# Shaping a nanobody against the spore protein Tlp

An isoleucine sits among the glutamates and amide side chains of a helix, a hydrophobic spot on a largely polar surface. It belongs to our target, the small, acid-soluble spore protein Tlp from Geobacillus sp.

Target sequence: MAHHRPKPDDRSDNVEKLQDMVQNTIENIEKAEETMQFASPEEREKIAEKNKRREEAIAAMRAEIKDEAAARENGYR

Starting nanobody: EVQLVESGGGLVQPGGSLRLSCAASGFTFSFAYMSWVRQAPGKGLEWVSYINAITDTTNYADSVKGRFTISRDNSKNTLYLQMNSLRAEDTASYYCARQRVRRPGYAVWGQGTLVTVSS

Co-folded model of the target and the binder:
């Protein structure tokens, strides 16, 4: 009788997947920031606009992670 | 443009407490992984603590566990280090740093704030 894995429910996988997506998006922001200092003013504006959209996505994903974590605490020990 | 500015260092007696602050600007603080790193006089850099940007989970060096607490206030773009039960060996310059995600090293360093623990 091996308890080899918890039920493969998407709840815990969803949080890990969202965390990975946030980390990837943050890494992309970091790389874009590194290139901005060598960019033309027009290119800097485009990079900043893209990073703003990335930040909006991060905020949404982070809010979802917190909601999923709160649901776990209320439903799990 | 991008800056980290530490404050709150000073002279304190052993057993005392001190709260360090690190004001951040020029980047979105709430998505940054932040660390405290210290350097004792004549010694190398020693990692002290970090806080995960996504989950707010914290981690500490063994030498400070139970005595130091890292925290942050995203509305003020400020990282904190509460230091309790201070010891002479805690004497160091304390730096806040923005930790790179999934790559080695730190993207941004502060100037440091000196903490001296002495009778």
């Amino acid at each position: 009788m091996a308890h080899h894995r918890p039920k493969p429910d998407d709840r815990s996988d969803n949080v890990e997947k969202l965390q990975d997506m946030v980390q990837n998006t943050i890494e992309n922001i970091e790389k874009a920031e590194e290139t901005m200092q060598f960019a033309s003013p027009e290119e800097r504006e485009k990079i900043a606009e893209k990073n703003k959209r990335r930040e909006e996505a991060i905020a949404a994903m982070r809010a979802e992670i917190k909601d999923e974590a709160a649901a776990r605490e209320n439903g799990y020990r | 443009e991008v800056q980290l500015v530490e404050s709150g260092g000073g002279l304190v007696q052993p057993g005392g407490s001190l709260r360090l602050s690190c004001a951040a600007s020029g980047f979105t603080f709430s998505f940054a992984y932040m660390s405290w790193v210290r350097q004792a006089p004549g010694k190398g850099l020693e990692w002290v603590s970090y806080i995960n940007a996504i989950t707010d989970t914290t981690n500490y060096a063994d030498s400070v566990k139970g005595r130091f607490t890292i925290s942050r206030d995203n509305s003020k773009n400020t990282l904190y280090l509460q230091m309790n039960s201070l010891r002479a060996e805690d004497t160091a310059s304390y730096y806040c740093a923005r930790q790179r995600v999934r790559r080695p090293g730190y993207a941004v360093w502060g100037q440091g704030t000196l903490v001296t623990v002495s009778s």

All structures and binding effects here are computed, and none comes from an experiment. Residues are numbered sequentially along each chain, without an antibody numbering scheme.

That isoleucine is target I26. Around it, the nanobody's CDR1 loop reaches target E55, I58 and R62, CDR2 meets Q19 and V22, and CDR3 follows the acidic stretch from D20 to E34. Each variant mutates the parent, meaning the best nanobody so far, and is compared with it.

## 1. F31→L + I54→L

F31→L + I54→L is predicted to leave the stability of the complex about the same. Binder L31 keeps target E55 and I58 but loses A59, while L54 keeps target V22 and trades Q19 for R62. Leucine seems an adequate hydrophobic substitute in this pairing, but the parent stays.

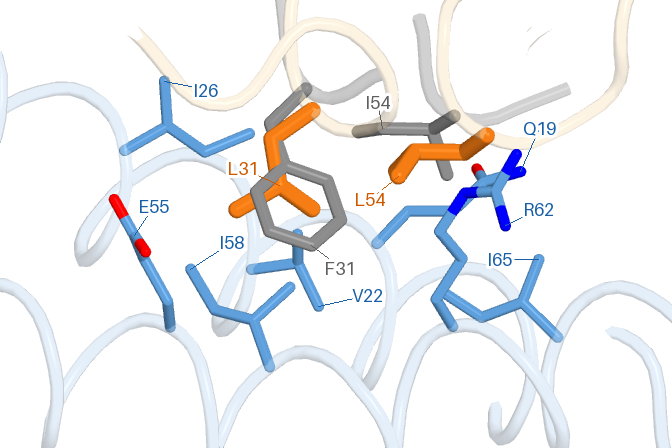
F31→L + I54→L near target V22, E55, I58 and R62, with old side chains gray, new ones orange and target residues blue. Here and below, any dashes link polar atoms that lie close in one sampled model; a bond that most other predictions lack is treated as absent in the text.

## 2. D56→N

The prediction for D56→N is neutral. Neither side chain at this CDR2 position holds a lasting contact with the target, which may explain why removing the charge matters little, although some contacts rearrange elsewhere.

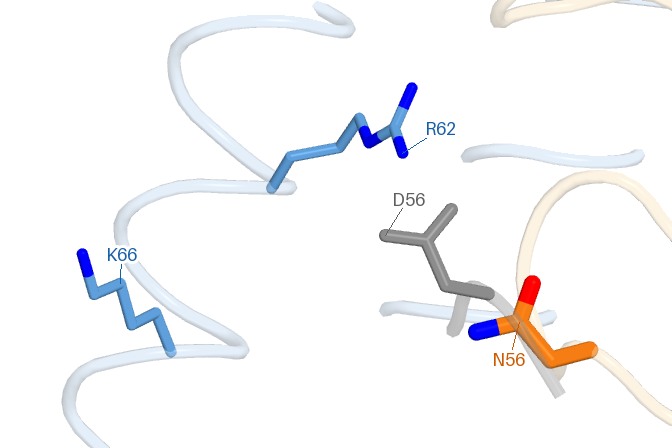
D56→N with target R62 and K66.

## 3. F27→W + I54→M

With F27→W + I54→M, predicted stability hardly moves. In CDR1, F27 only grazes target E33, whereas the larger tryptophan lies against I26 and E55. Binder M54 gives up target Q19 and V22 and merely brushes Q23. Gains and losses may cancel.

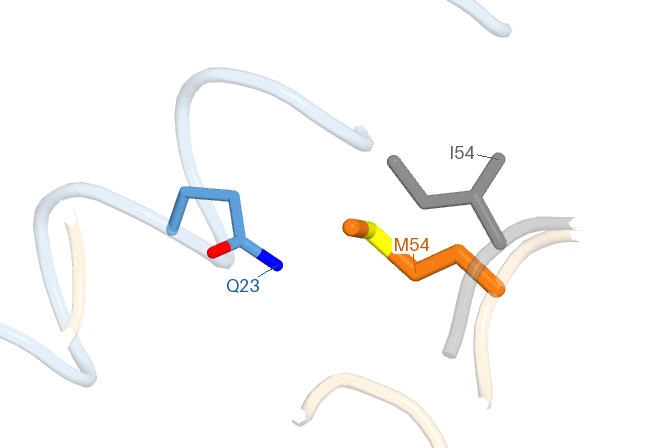
I54→M near target Q23, with the old binder overlaid on the new pose.

## 4. R100→Y

R100→Y is predicted neither to stabilize nor to destabilize the complex. This CDR3 position exchanges a salt bridge to target E34 for packing against E30, and binder R103 loses its hold on target E30 and K31. New packing may offset the lost charge pairing.

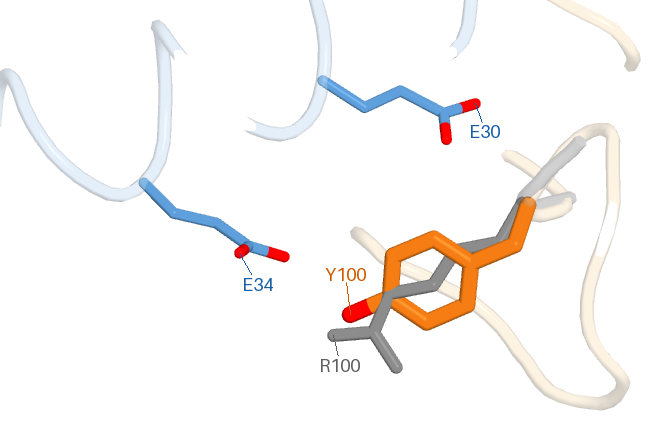
R100→Y beside target E30 and E34.

## 5. S30→N + D56→N

Together, S30→N + D56→N are predicted to destabilize the complex. The parent's S30, in CDR1, hydrogen-bonds through its backbone to target R62, but the variant cannot be placed reliably. Since D56→N alone is neutral, suspicion falls on S30→N, whose larger side chain may disturb that close approach.

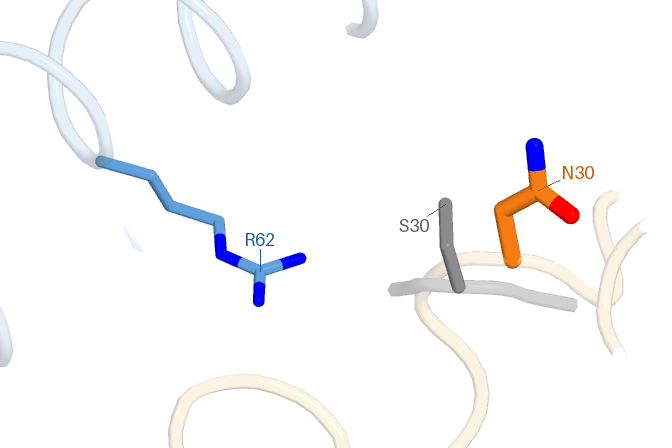
S30→N beside target R62.

## 6. F31→Y + I54→E

F31→Y + I54→E is expected to destabilize the complex. In the parent, F31 rests on target E55, I58 and A59, and I54 on target Q19 and V22. The variant has no dependable binding geometry. Burying a hydroxyl or a carboxylate could be costly, but this pair cannot separate the effects.

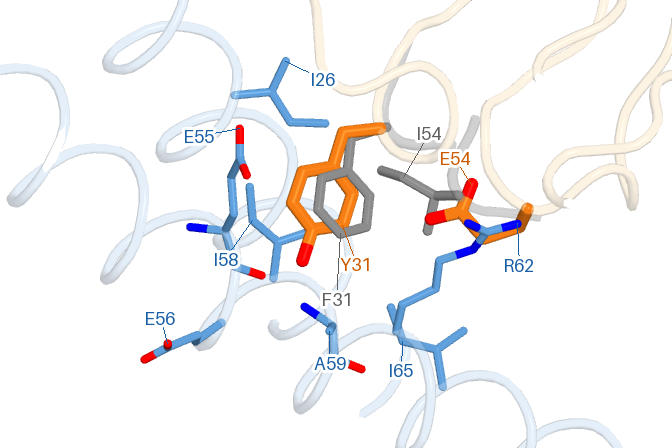
F31→Y + I54→E overlaid on the parent's pose, near target I26, E55, I58 and R62.

## 7. D56→S

D56→S makes no appreciable difference to computed stability. Serine, like aspartate, forms no persistent contact here. Target Q23 gains a hydrogen bond from binder N52 and loses that from R102, plausibly an even trade.

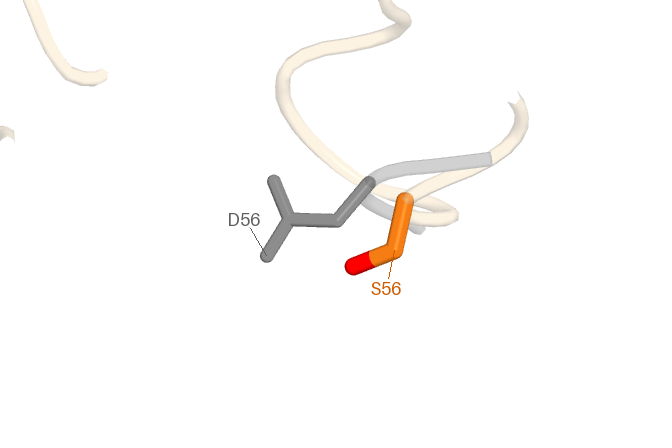
D56→S, with the old binder overlaid on the new pose and no target residue close enough to draw.

## 8. R103→A

The truncation R103→A is predicted to destabilize the complex. This CDR3 arginine forms salt bridges with target E30 and E34 and leans on K31. Alanine offers neither charge nor reach, which likely explains why no convincing pose emerges.

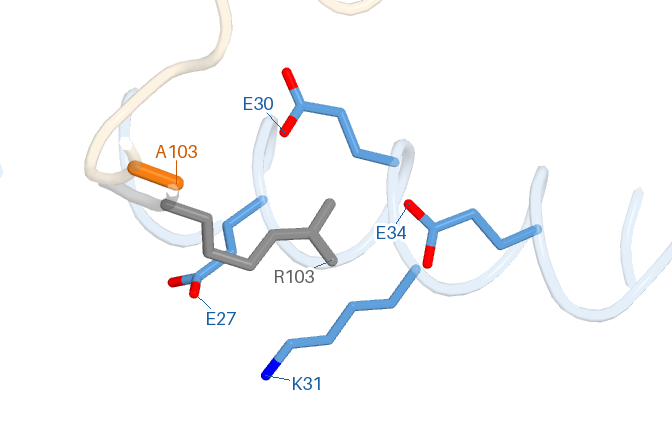
R103→A facing target E27, E30, K31 and E34.

## 9. Y33→V

Predicted stability is essentially unchanged by Y33→V. The CDR1 tyrosine hydrogen-bonds to target Q23 and touches I26, while valine holds neither. Binder R98 gains a salt bridge to target E30, so the ring's contacts appear either dispensable or compensated.

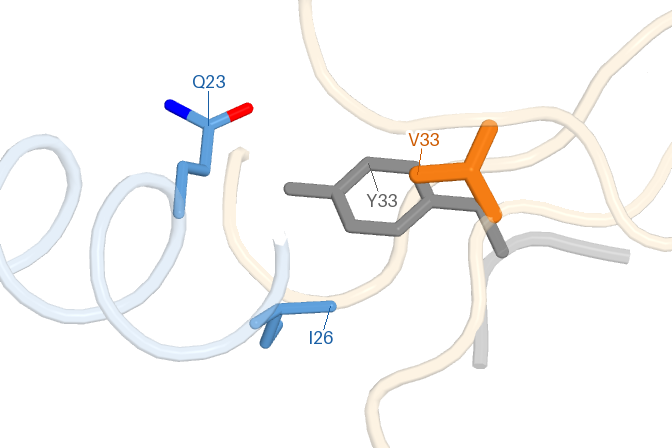
Y33→V near target Q23 and I26.

## 10. R102→S

R102→S destabilizes the complex in the prediction. The CDR3 arginine pairs with target D20, hydrogen-bonds to Q23 and N24, and lies along Q23. With serine, the binding mode becomes uncertain, probably because a short, neutral side chain cannot span this network. The starting nanobody remains the parent.

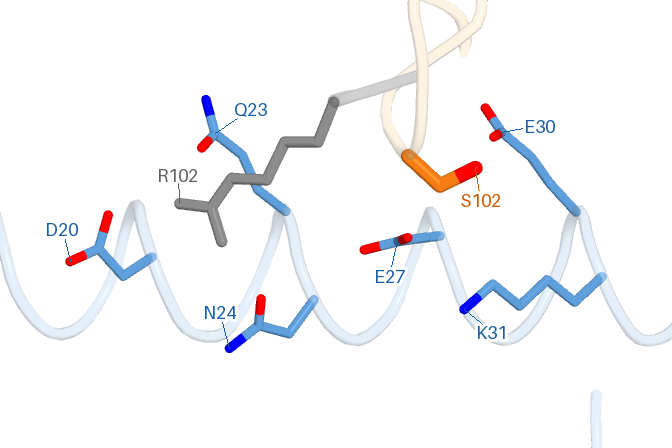
R102→S overlaid on the parent's pose, near target D20, Q23 and N24.

## 11. Y33→N

Y33→N is predicted to stabilize the complex, and this variant becomes the parent. Asparagine only skims target Q23, giving up the tyrosine's hydrogen bond and packing. Elsewhere, binder N52 hydrogen-bonds to target Q23, R98 pairs with target E30, and V101 reaches target E27, while binder T28 and F31 release target E55 and A59, respectively.

A small polar residue may let the neighboring loops settle. However, each gained contact also appears in a neutral variant, so none explains the improvement alone.

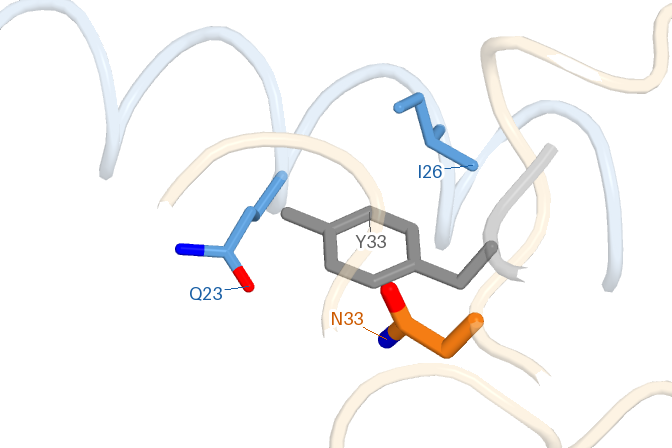
Y33→N near target Q23 and I26.

## 12. F31→N

F31→N is expected to stabilize the complex and is carried forward. Phenylalanine packs against target I26, E55 and I58. Asparagine retains I26 and hydrogen-bonds to E55 and R62, and binder T28 recovers its hydrogen bond to target E55. An amide both donates and accepts hydrogen bonds, which may suit a place between an acid and a base.

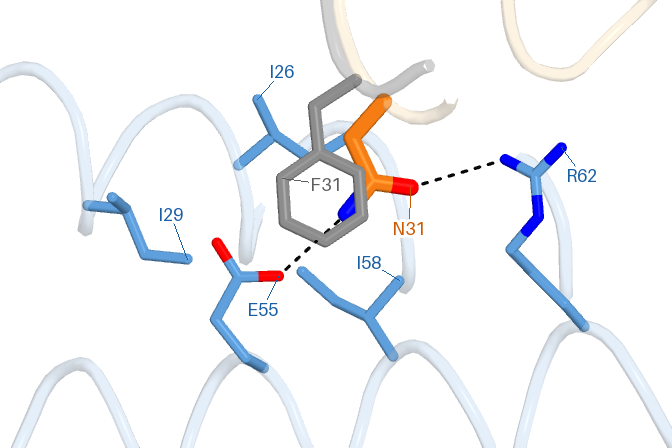
F31→N among target I26, E55, I58 and R62.

## 13. I54→E

On its own, I54→E is predicted to destabilize the complex severely. The parent's isoleucine now covers target Q19, V22, Q23 and I26, and the variant finds no reliable placement. The likely cost is stripping water from a charge to set it against nonpolar side chains, which may also contribute to variant 6.

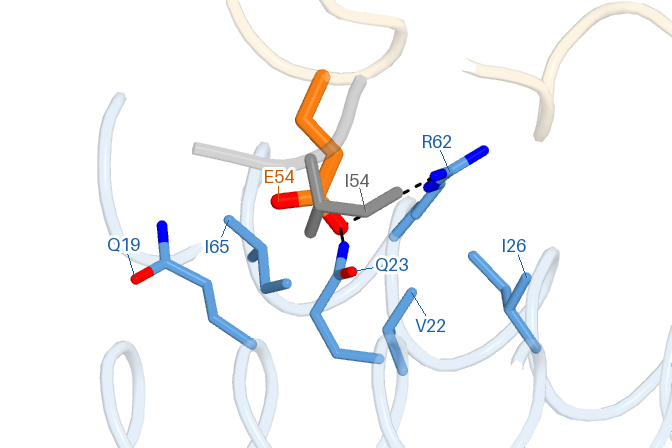
I54→E facing target Q19, V22, Q23 and I26.

## 14. T55→I + V101→M

The pair T55→I + V101→M is predicted to stabilize the complex, and both mutations join the parent. In CDR2, I55 rests on target Q19 as threonine does. In CDR3, M101 keeps valine's packing against target Q23, I26 and E27 and its backbone hydrogen bond to E30, though not its packing there.

Binder T28 adds packing against target E55, while N31 and N52 lose their hydrogen bonds to target R62 and Q23, respectively. Larger nonpolar side chains may cover the helix better, but neither mutation can be credited separately.

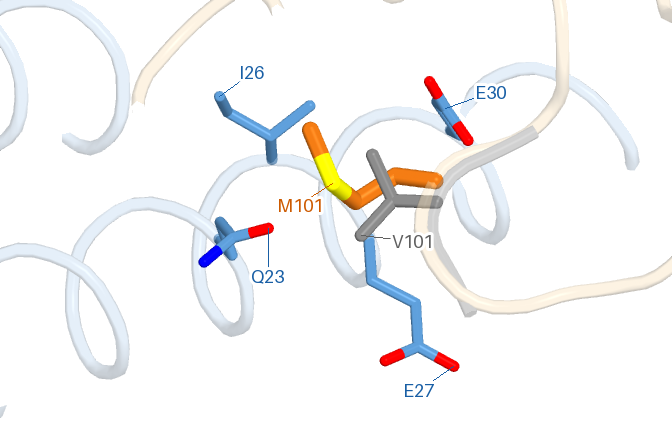
V101→M against target Q23, I26, E27 and E30.

## 15. R103→E

The charge reversal R103→E is computed to destabilize the complex greatly. An acid replaces the arginine that bridges target E30 and E34, and no trustworthy pose remains. Together with the alanine result, this suggests that the acidic patch favors a positive partner and repels a negative one.

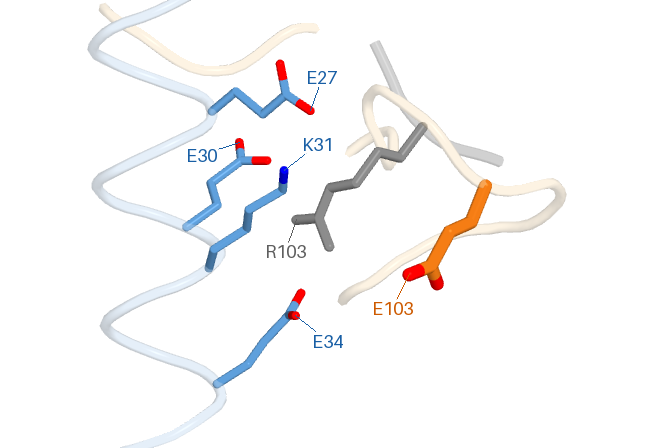
R103→E overlaid on the parent's pose, near target E30, K31 and E34.

## 16. T28→I

T28→I strongly destabilizes the modelled complex. Threonine in CDR1 hydrogen-bonds to and packs against target E55, whereas isoleucine keeps no steady contact and the nanobody shifts. Losing the hydroxyl is a plausible cause, although variant 11 improves without that bond, so added bulk may also matter.

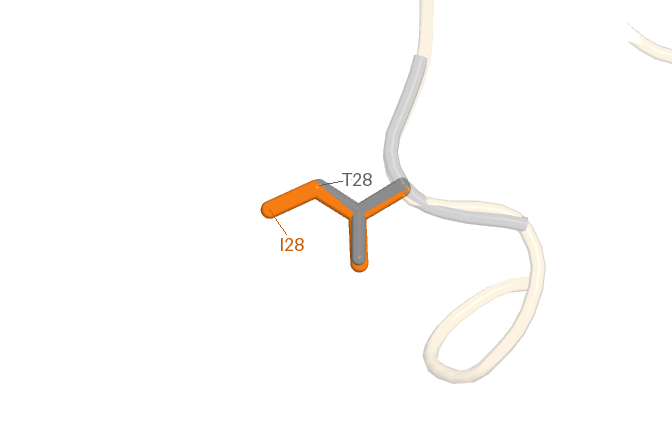
T28→I, with the old binder overlaid on the new pose and no target residue near enough to show.

## 17. I54→Y

I54→Y is predicted to destabilize the complex by a wide margin. Isoleucine's fit over target Q19, V22, Q23 and I26 gives way to an unresolved binding mode. Since leucine and methionine are tolerated in earlier paired mutations, tyrosine's rigid ring or polar tip is the likely problem.

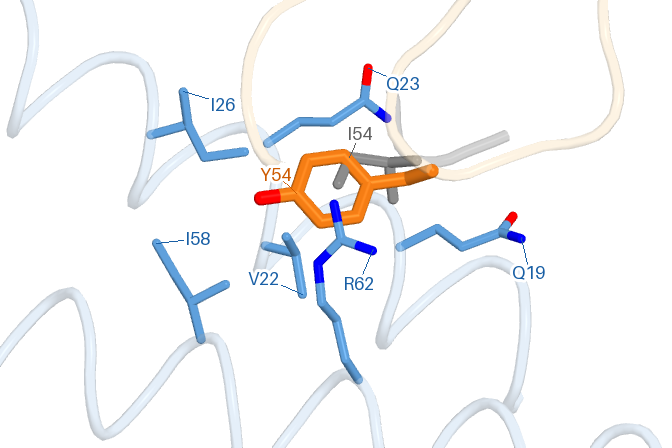
I54→Y overlaid on the parent's pose, near target Q19, V22, Q23 and I26.

## What this target wants from a binder

The best design is variant 14, carrying Y33→N + F31→N + T55→I + V101→M. Its complex is predicted to be far more stable than the starting one, with moderate confidence in the modelled interface.

Final nanobody: EVQLVESGGGLVQPGGSLRLSCAASGFTFSNANMSWVRQAPGKGLEWVSYINAIIDTTNYADSVKGRFTISRDNSKNTLYLQMNSLRAEDTASYYCARQRMRRPGYAVWGQGTLVTVSS

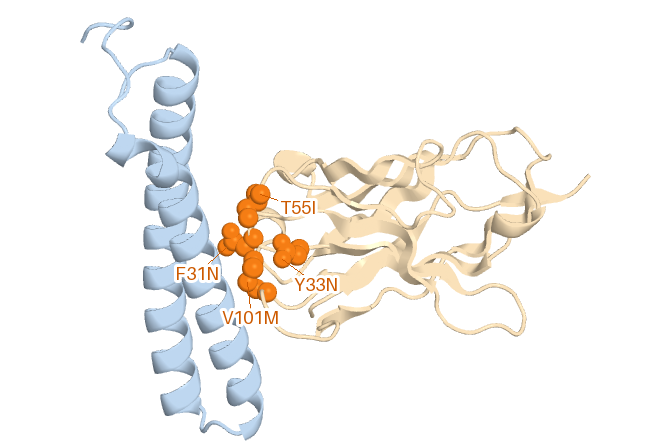
The whole final complex, with the target pale blue, the binder pale orange and side chains that differ from the start as orange spheres.

The predictions favor long, positive side chains along the acidic helix, especially binder R102 at target D20 and binder R103 at target E30 and E34. Binder R98 and R100 add salt bridges, though position 100 also tolerates tyrosine.

Around target Q19, V22 and I26, they favor aliphatic side chains: binder I54, with I55 and M101 supported as a pair. In CDR1 they prefer small polar residues, with T28 and N31 hydrogen-bonding to target E55, the backbone of S30 meeting target R62, and asparagine at binder position 33.

They argue against shortening binder R102 or R103, making position 103 acidic, placing glutamate or tyrosine at 54, putting isoleucine at 28 and, less certainly, enlarging S30.